# Side-chain swaps in a minibinder for muconolactone delta-isomerase

Muconolactone delta-isomerase is a bacterial enzyme that helps break down aromatic compounds. The site considered here is made of helical surfaces, an adjoining loop and the start of a strand.

The target sequence: MEFLVNIEIALPDGLDPHQVDRLRAAERQRAAELAQAGVLVRLWRVPGRWANWGLWRTRGEPDLQRALTSLPMYQYMSVQIHPLHPHPNDPAQTA

The starting minibinder, 64 residues long: SEALRRKLERMSPEEVLRALERYFRRHGLDPAQAALTRRMFEAGELSEAGLRKIAYGFFAPDEQ

Predicted structure:
Amino acid sequence: MEFLVNIEIALPDGLDPHQVDRLRAAERQRAAELAQAGVLVRLWRVPGRWANWGLWRTRGEPDLQRALTSLPMYQYMSVQIHPLHPHPNDPAQTA
Amino acid sequence: SEALRRKLERMSPEEVLRALERYFRRHGLDPAQAALTRRMFEAGELSEAGLRKIAYGFFAPDEQ
Repeated sequence: MEFLVNIEIALPDGLDPHQVDRLRAAERQRAAELAQAGVLVRLWRVPGRWANWGLWRTRGEPDLQRALTSLPMYQYMSVQIHPLHPHPNDPAQTA
Repeated sequence: SEALRRKLERMSPEEVLRALERYFRRHGLDPAQAALTRRMFEAGELSEAGLRKIAYGFFAPDEQ
């Protein structure tokens, strides 16, 4: 089952820059693990914001929620989840 | 659920951390991730509210 997920990140003021660097590195590593597992399929930056859209693939929303919660920066995220079904006119399916 | 949020609010941070560690063992999840959560909390890199948000994120889907 696929999901389009919007994530926006807002850090509190006063975090040590080295803490932020470690969190970002851990985030990159965890995202890579999820991609290798076939869970995180695509990721796009939103221009001008610390935000992204991602295409995620899991068995269902409970597994998606657990995957999102496993991201090291989850405590600073605002997350919107949009479940998707296949569309018969999807160019990727008919190409 | 609201009941789960209220339960987590009544728990001390140490109780929440232990509950997360039990959750990971019970569900066969990587124990290193629960250990990371504890280290972040002890280092001040994770607030009490952040810890409860993480616990809620893991526990709430139990209803599948």

All structures and outcomes here are computed predictions, with no binding measurements behind them. The variants form a ranked series, each made from and compared with the baseline, meaning the best design so far.

## Trial 1: Lys53→Trp

True or false: Lys53→Trp makes a weaker binder? True, predicted binding weakens.

Lys53, in the binder's fourth helix, lies against target Tyr74 and Gln75 and hydrogen-bonds to their backbone and that of Met77. With tryptophan, no reliable binding arrangement emerges. A bulky ring probably cannot replace lysine's flexible reach and charged tip, so lysine stays.

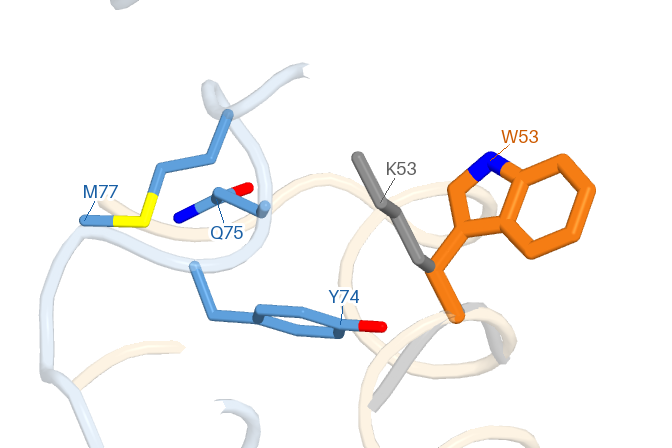
Lys53→Trp laid onto the baseline pose, with the old side chain gray, the new one orange, and target Tyr74, Gln75 and Met77 blue. Here and below, any dashes link polar atoms that lie close in one sampled model; the text counts only contacts that most of the models share.

## Trial 2: Gly44→Ser

Is Gly44→Ser an upgrade? No, it is a predicted downgrade.

Gly44 sits in a binder loop and only grazes target Gln19, yet serine leaves the binder's placement uncertain. That faint contact doesn't explain the loss. Glycine, which is kept, may allow a backbone bend that serine resists.

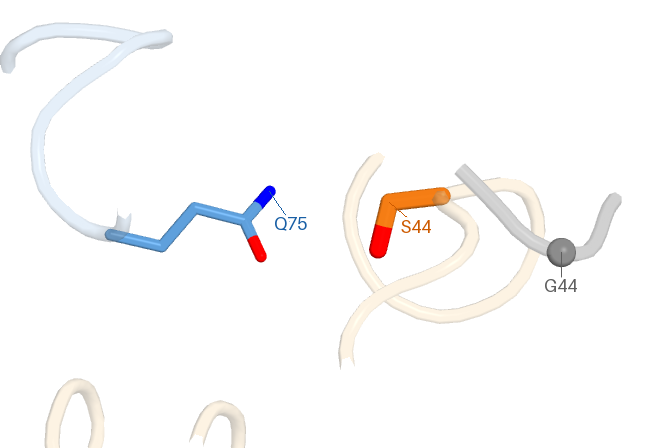
Gly44→Ser laid onto the baseline pose, with target Gln75.

## Trial 3: Phe58→Arg

Following Phe58→Arg, how does the binder compare with the baseline? It is predicted to bind worse.

Phe58, in the binder's fourth helix, rests on target Arg66, Thr69 and Ser70. The arginine variant has no dependable fit and is dropped. Trading an aromatic face for a positive charge beside target Arg66 plausibly costs packing and adds repulsion.

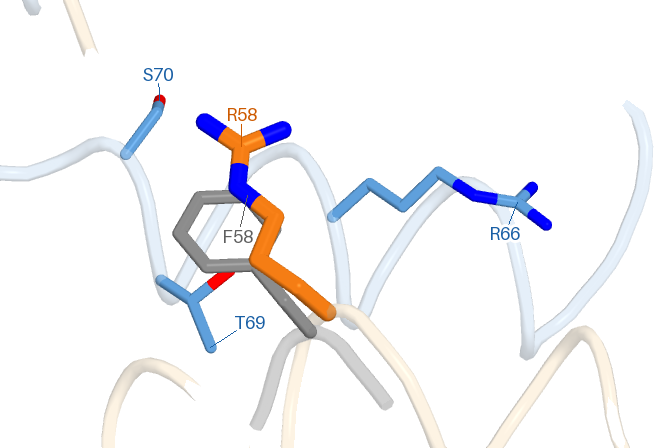
Phe58→Arg with target Arg66, Thr69 and Ser70.

## Trial 4: Glu45→Met + Lys53→Trp

True or false: Glu45→Met + Lys53→Trp weakens binding? True, the pair is computed to be weaker.

In the baseline, binder loop residue Glu45 touches target Gln19, forms a salt bridge with Arg22 and makes a backbone hydrogen bond to Gln75. Neutral methionine cannot form that bridge, and the variant cannot be placed reliably. Since Trp53 already hurts alone, methionine's share is unclear. Neither swap is kept.

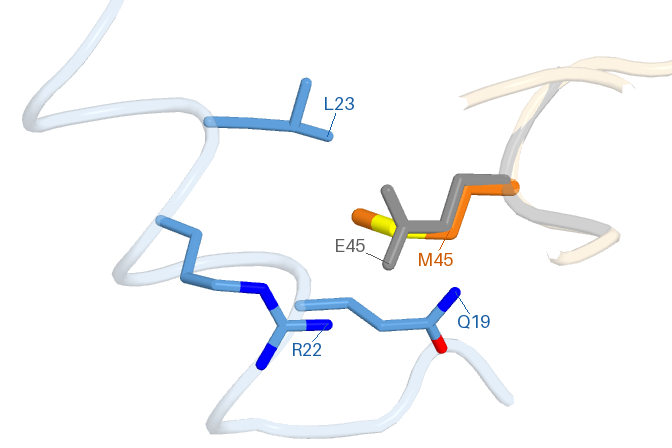
Glu45→Met laid onto the baseline pose, with target Gln19, Arg22 and Leu23.

## Trial 5: Gln64→Phe

Is Gln64→Phe an upgrade? No, it is modelled as a downgrade.

Gln64, at the binder's C-terminus, has no lasting contact with the target. Putting a hydrophobic ring there leaves the complex uncertain, for reasons the contacts don't reveal. The starting design remains the baseline.

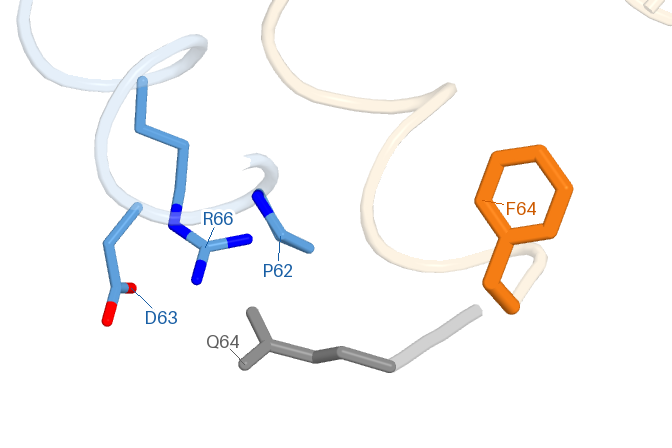
Gln64→Phe laid onto the baseline pose, with target Pro62, Asp63 and Arg66.

## Trial 6: Gln33→Ile

After Gln33→Ile, how does binding compare with the baseline? It is predicted to be better.

Gln33, in the binder's third helix, only brushes target Arg30 and Ser70, whereas isoleucine settles against Ser70. A compact, nonpolar side chain probably fills this spot better than a flexible amide. Ile33 joins the baseline.

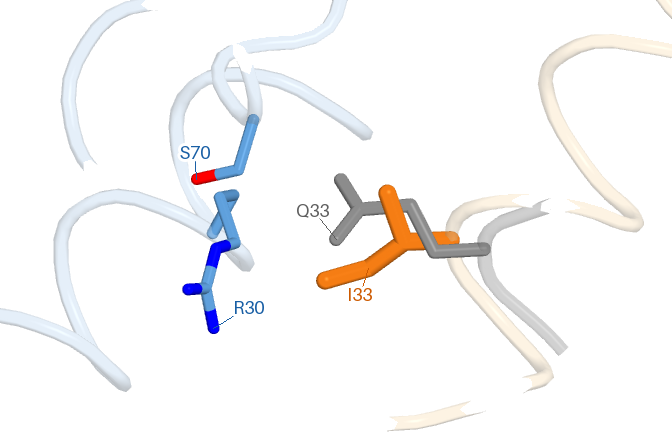
Gln33→Ile with target Arg30 and Ser70.

## Trial 7: Ala43→Leu + Lys53→Arg

True or false: Ala43→Leu + Lys53→Arg makes a weaker binder? True, predicted binding is far weaker.

Ala43, at the end of the binder's third helix, skims target Gln19, while Lys53 bonds to the target's backbone. With both enlarged, no convincing fit appears. Leucine may crowd its surroundings, or arginine's broad tip may fit poorly despite keeping the charge. The two effects cannot be separated, and both swaps are dropped.

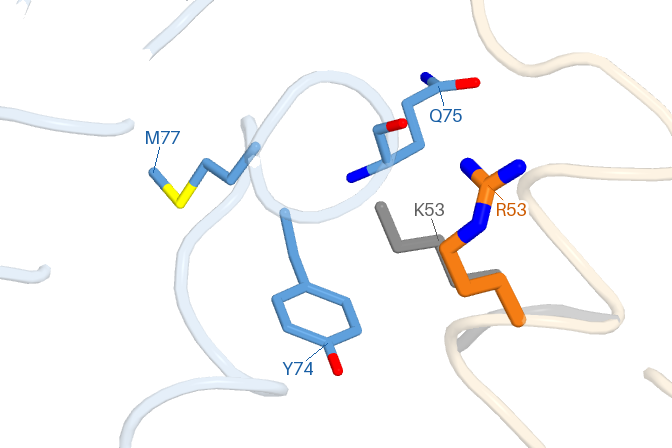
Lys53→Arg laid onto the baseline pose, with target Tyr74, Gln75 and Met77.

## Trial 8: Ile33→His

Is Ile33→His an upgrade? No, it is a large predicted downgrade.

Binder Ile33 nestles against target Ser70, but with histidine the binding arrangement becomes doubtful. A flat, polar ring seems a poor substitute for branched hydrocarbon, so isoleucine stays.

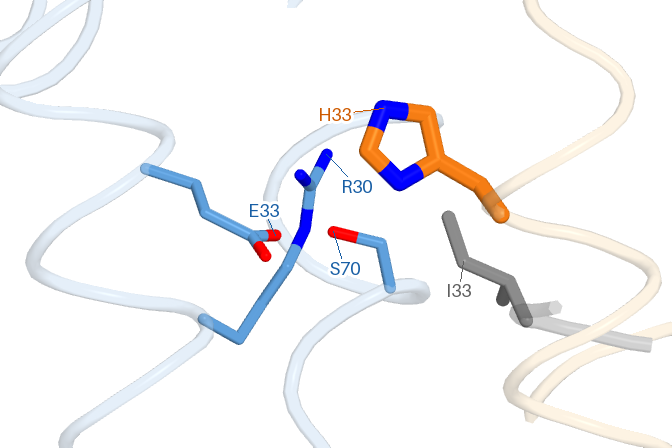
Binder Ile33→His with target Arg30, Glu33 and Ser70.

## Trial 9: Ile33→Asp

Following Ile33→Asp, how does the binder measure up to the baseline? It is expected to bind far worse.

Aspartate might look like a partner for nearby target Arg30, but the variant finds no trustworthy placement. A short, charged group is costly to strip of water and probably cannot reproduce isoleucine's packing against target Ser70. The baseline holds.

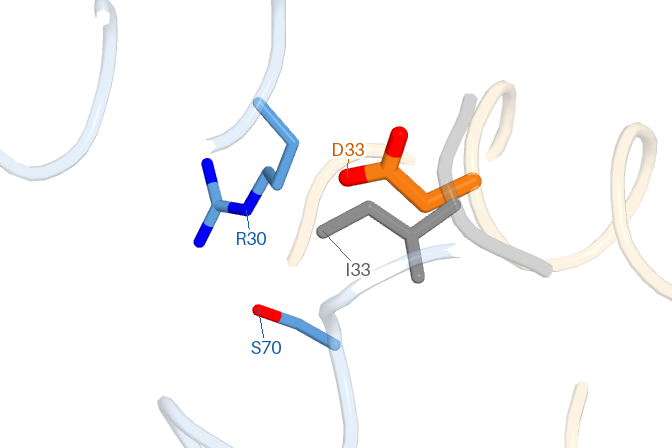
Ile33→Asp laid onto the baseline pose, with target Arg30 and Ser70.

## Trial 10: Lys53→Trp + Phe58→Tyr

True or false: Lys53→Trp + Phe58→Tyr weakens binding? True, and the computed loss is large.

Both swaps alter the contact face of the binder's fourth helix, and no reliable complex results. Losing lysine's hydrogen bonds is a plausible cause, given that Trp53 hurts alone, but the pair says little about tyrosine itself. The baseline is unchanged.

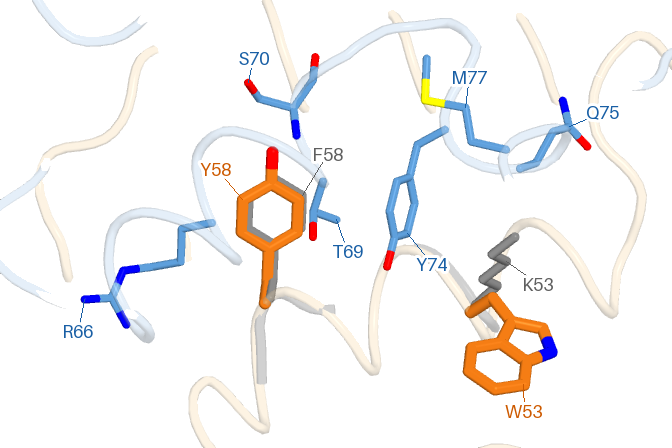
Lys53→Trp + Phe58→Tyr laid onto the baseline pose, with target Arg66, Thr69, Ser70, Tyr74, Gln75 and Met77.

## Trial 11: Phe58→Tyr

Is Phe58→Tyr alone an upgrade? Yes, it is a predicted upgrade.

The ring still rests on target Arg66 and Thr69, and the contact with Ser70 becomes a hydrogen bond to its backbone. Tyrosine's hydroxyl appears to add a polar anchor while preserving the aromatic packing. This points to Trp53 as the liability in the previous pair. Tyr58 is carried forward.

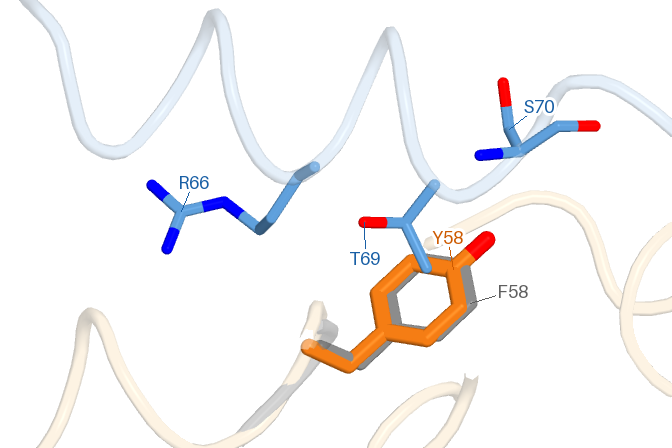
Phe58→Tyr with target Arg66, Thr69 and Ser70.

## Trial 12: Glu45→Asp

With Glu45→Asp, how does the binder compare with the baseline? It is modelled to bind better.

Aspartate keeps the salt bridge to target Arg22 and the backbone hydrogen bond to Gln75, and it hydrogen-bonds to Gln19 where glutamate only packed. Elsewhere, binder Leu29 now meets target Arg66, binder Met40 meets target Pro72, and binder Gly44 makes a backbone hydrogen bond to target Gln19. The shorter acid may let the surfaces sit closer together. Asp45 enters the baseline.

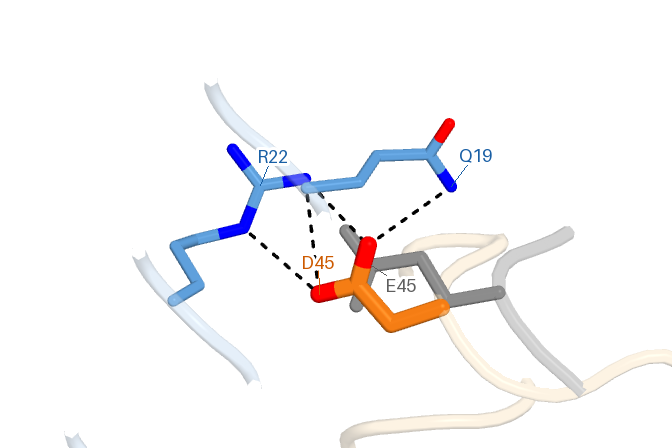
Glu45→Asp with target Gln19 and Arg22.

## Trial 13: Ile54→Val + Pro61→Val

True or false: Ile54→Val + Pro61→Val makes a weaker binder? False, predicted binding strengthens.

Both positions lie in the binder's fourth helix. Ile54 presses on target Thr69, while the smaller Val54 only grazes Thr69 and Tyr74. Binder Pro61 contacts target Gln65 in the baseline, while Val61 spreads across Pro62, Gln65 and Arg66. That broader packing may drive the gain, but neither swap is tested alone. Both are kept.

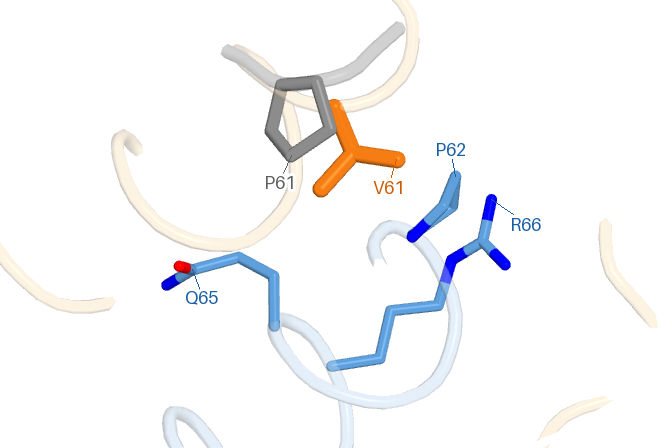
Pro61→Val with target Pro62, Gln65 and Arg66.

## Trial 14: Lys53→Ile

Is Lys53→Ile an upgrade? No, it is a steep predicted downgrade.

Baseline Lys53 hydrogen-bonds to the backbone of target Tyr74 and Met77 and lies along Tyr74 and Gln75. Isoleucine's side chain cannot make those bonds and scarcely reaches Gln75. The binder shifts, and its Ser47 loses a backbone hydrogen bond to target Gln75. Lysine, which stays, seems to hold this region in register.

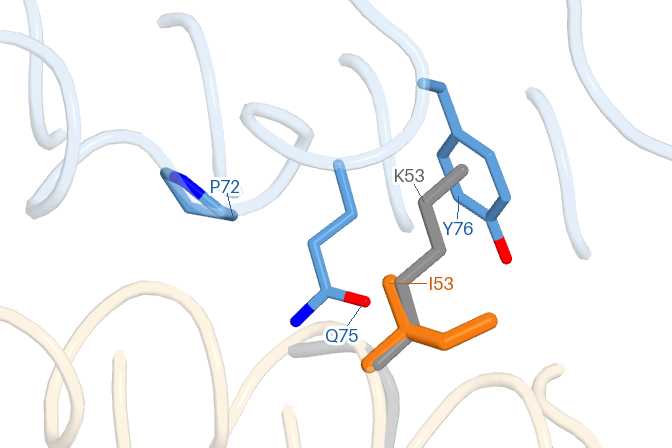
Lys53→Ile with the old binder laid onto the new pose, beside target Pro72, Gln75 and Tyr76.

## Trial 15: Leu29→Ser

Following Leu29→Ser, how does binding compare with the baseline? It is computed to be far worse.

Leu29 reaches from a binder loop to lean on target Arg66, whereas serine makes no consistent contact. Arginine's long side chain offers a packing surface that serine is probably too short and polar to use. Leucine is retained.

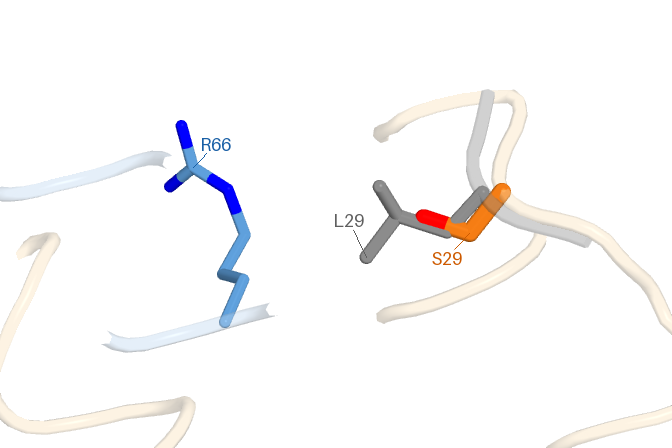
Leu29→Ser with target Arg66.

## Trial 16: Lys7→Arg

True or false: Lys7→Arg weakens binding? False; predicted binding hardly moves.

Position 7 is in the binder's first helix, where neither side chain engages the target. Exchanging positive residues away from the interface would be expected to matter little, and the baseline keeps Lys7.

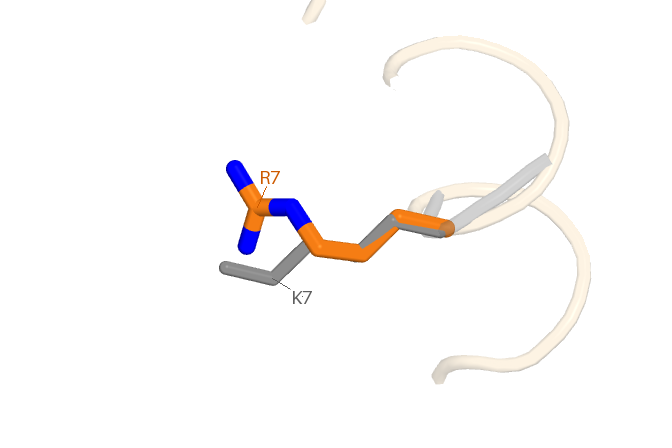
Lys7→Arg, with no target residue close enough to draw.

## The best design overall

The top-ranked design comes from trial 13 and carries Gln33→Ile + Glu45→Asp + Ile54→Val + Phe58→Tyr + Pro61→Val. It is predicted to bind far better than the start, with a confidently modelled interface.

Its sequence: SEALRRKLERMSPEEVLRALERYFRRHGLDPAIAALTRRMFEAGDLSEAGLRKVAYGYFAVDEQ

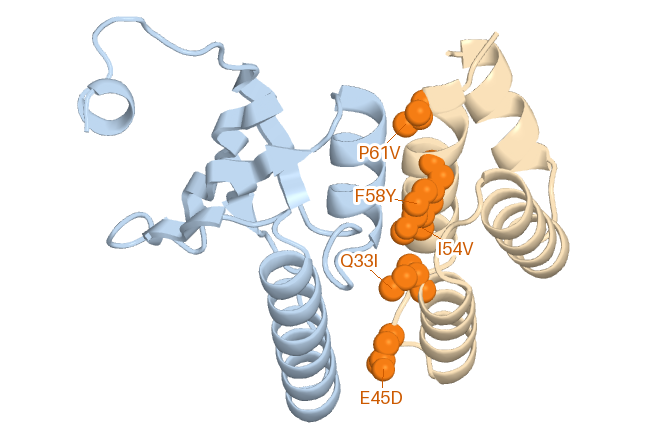
The whole final complex, with the target pale blue, the binder pale orange and side chains that differ from the start as orange spheres.

## What this target wants from a binder

The predictions favor hydrogen-bond partners for the target's Tyr74 to Met77 stretch. Binder Lys53 reaches its backbone, supported by Asp45, Leu46 and Ser47 around target Gln75. Every variant replacing that lysine fares worse, although arginine is tried only alongside another swap. Facing target Gln19 and Arg22, the preferred binder loop has glycine at 44 and a short acid at 45.

Along the target helix from Pro62 to Ser70, the predictions favor nonpolar and aromatic packing: binder Leu29, Ile33 and Tyr58, which also bonds to the target backbone. Binder Val61 packs here too, though its benefit is seen only together with Val54. Target Arg66 is a hub, covered by binder Leu29, Tyr58 and Val61, hydrogen-bonded to Tyr23 and salt-bridged to Asp62.

The predictions argue against polar or charged replacements at binder position 33, serine at 29 or 44, arginine at 58 and phenylalanine at 64. Even beside the target's arginines, they often favor a side chain that packs well over one that simply adds polarity.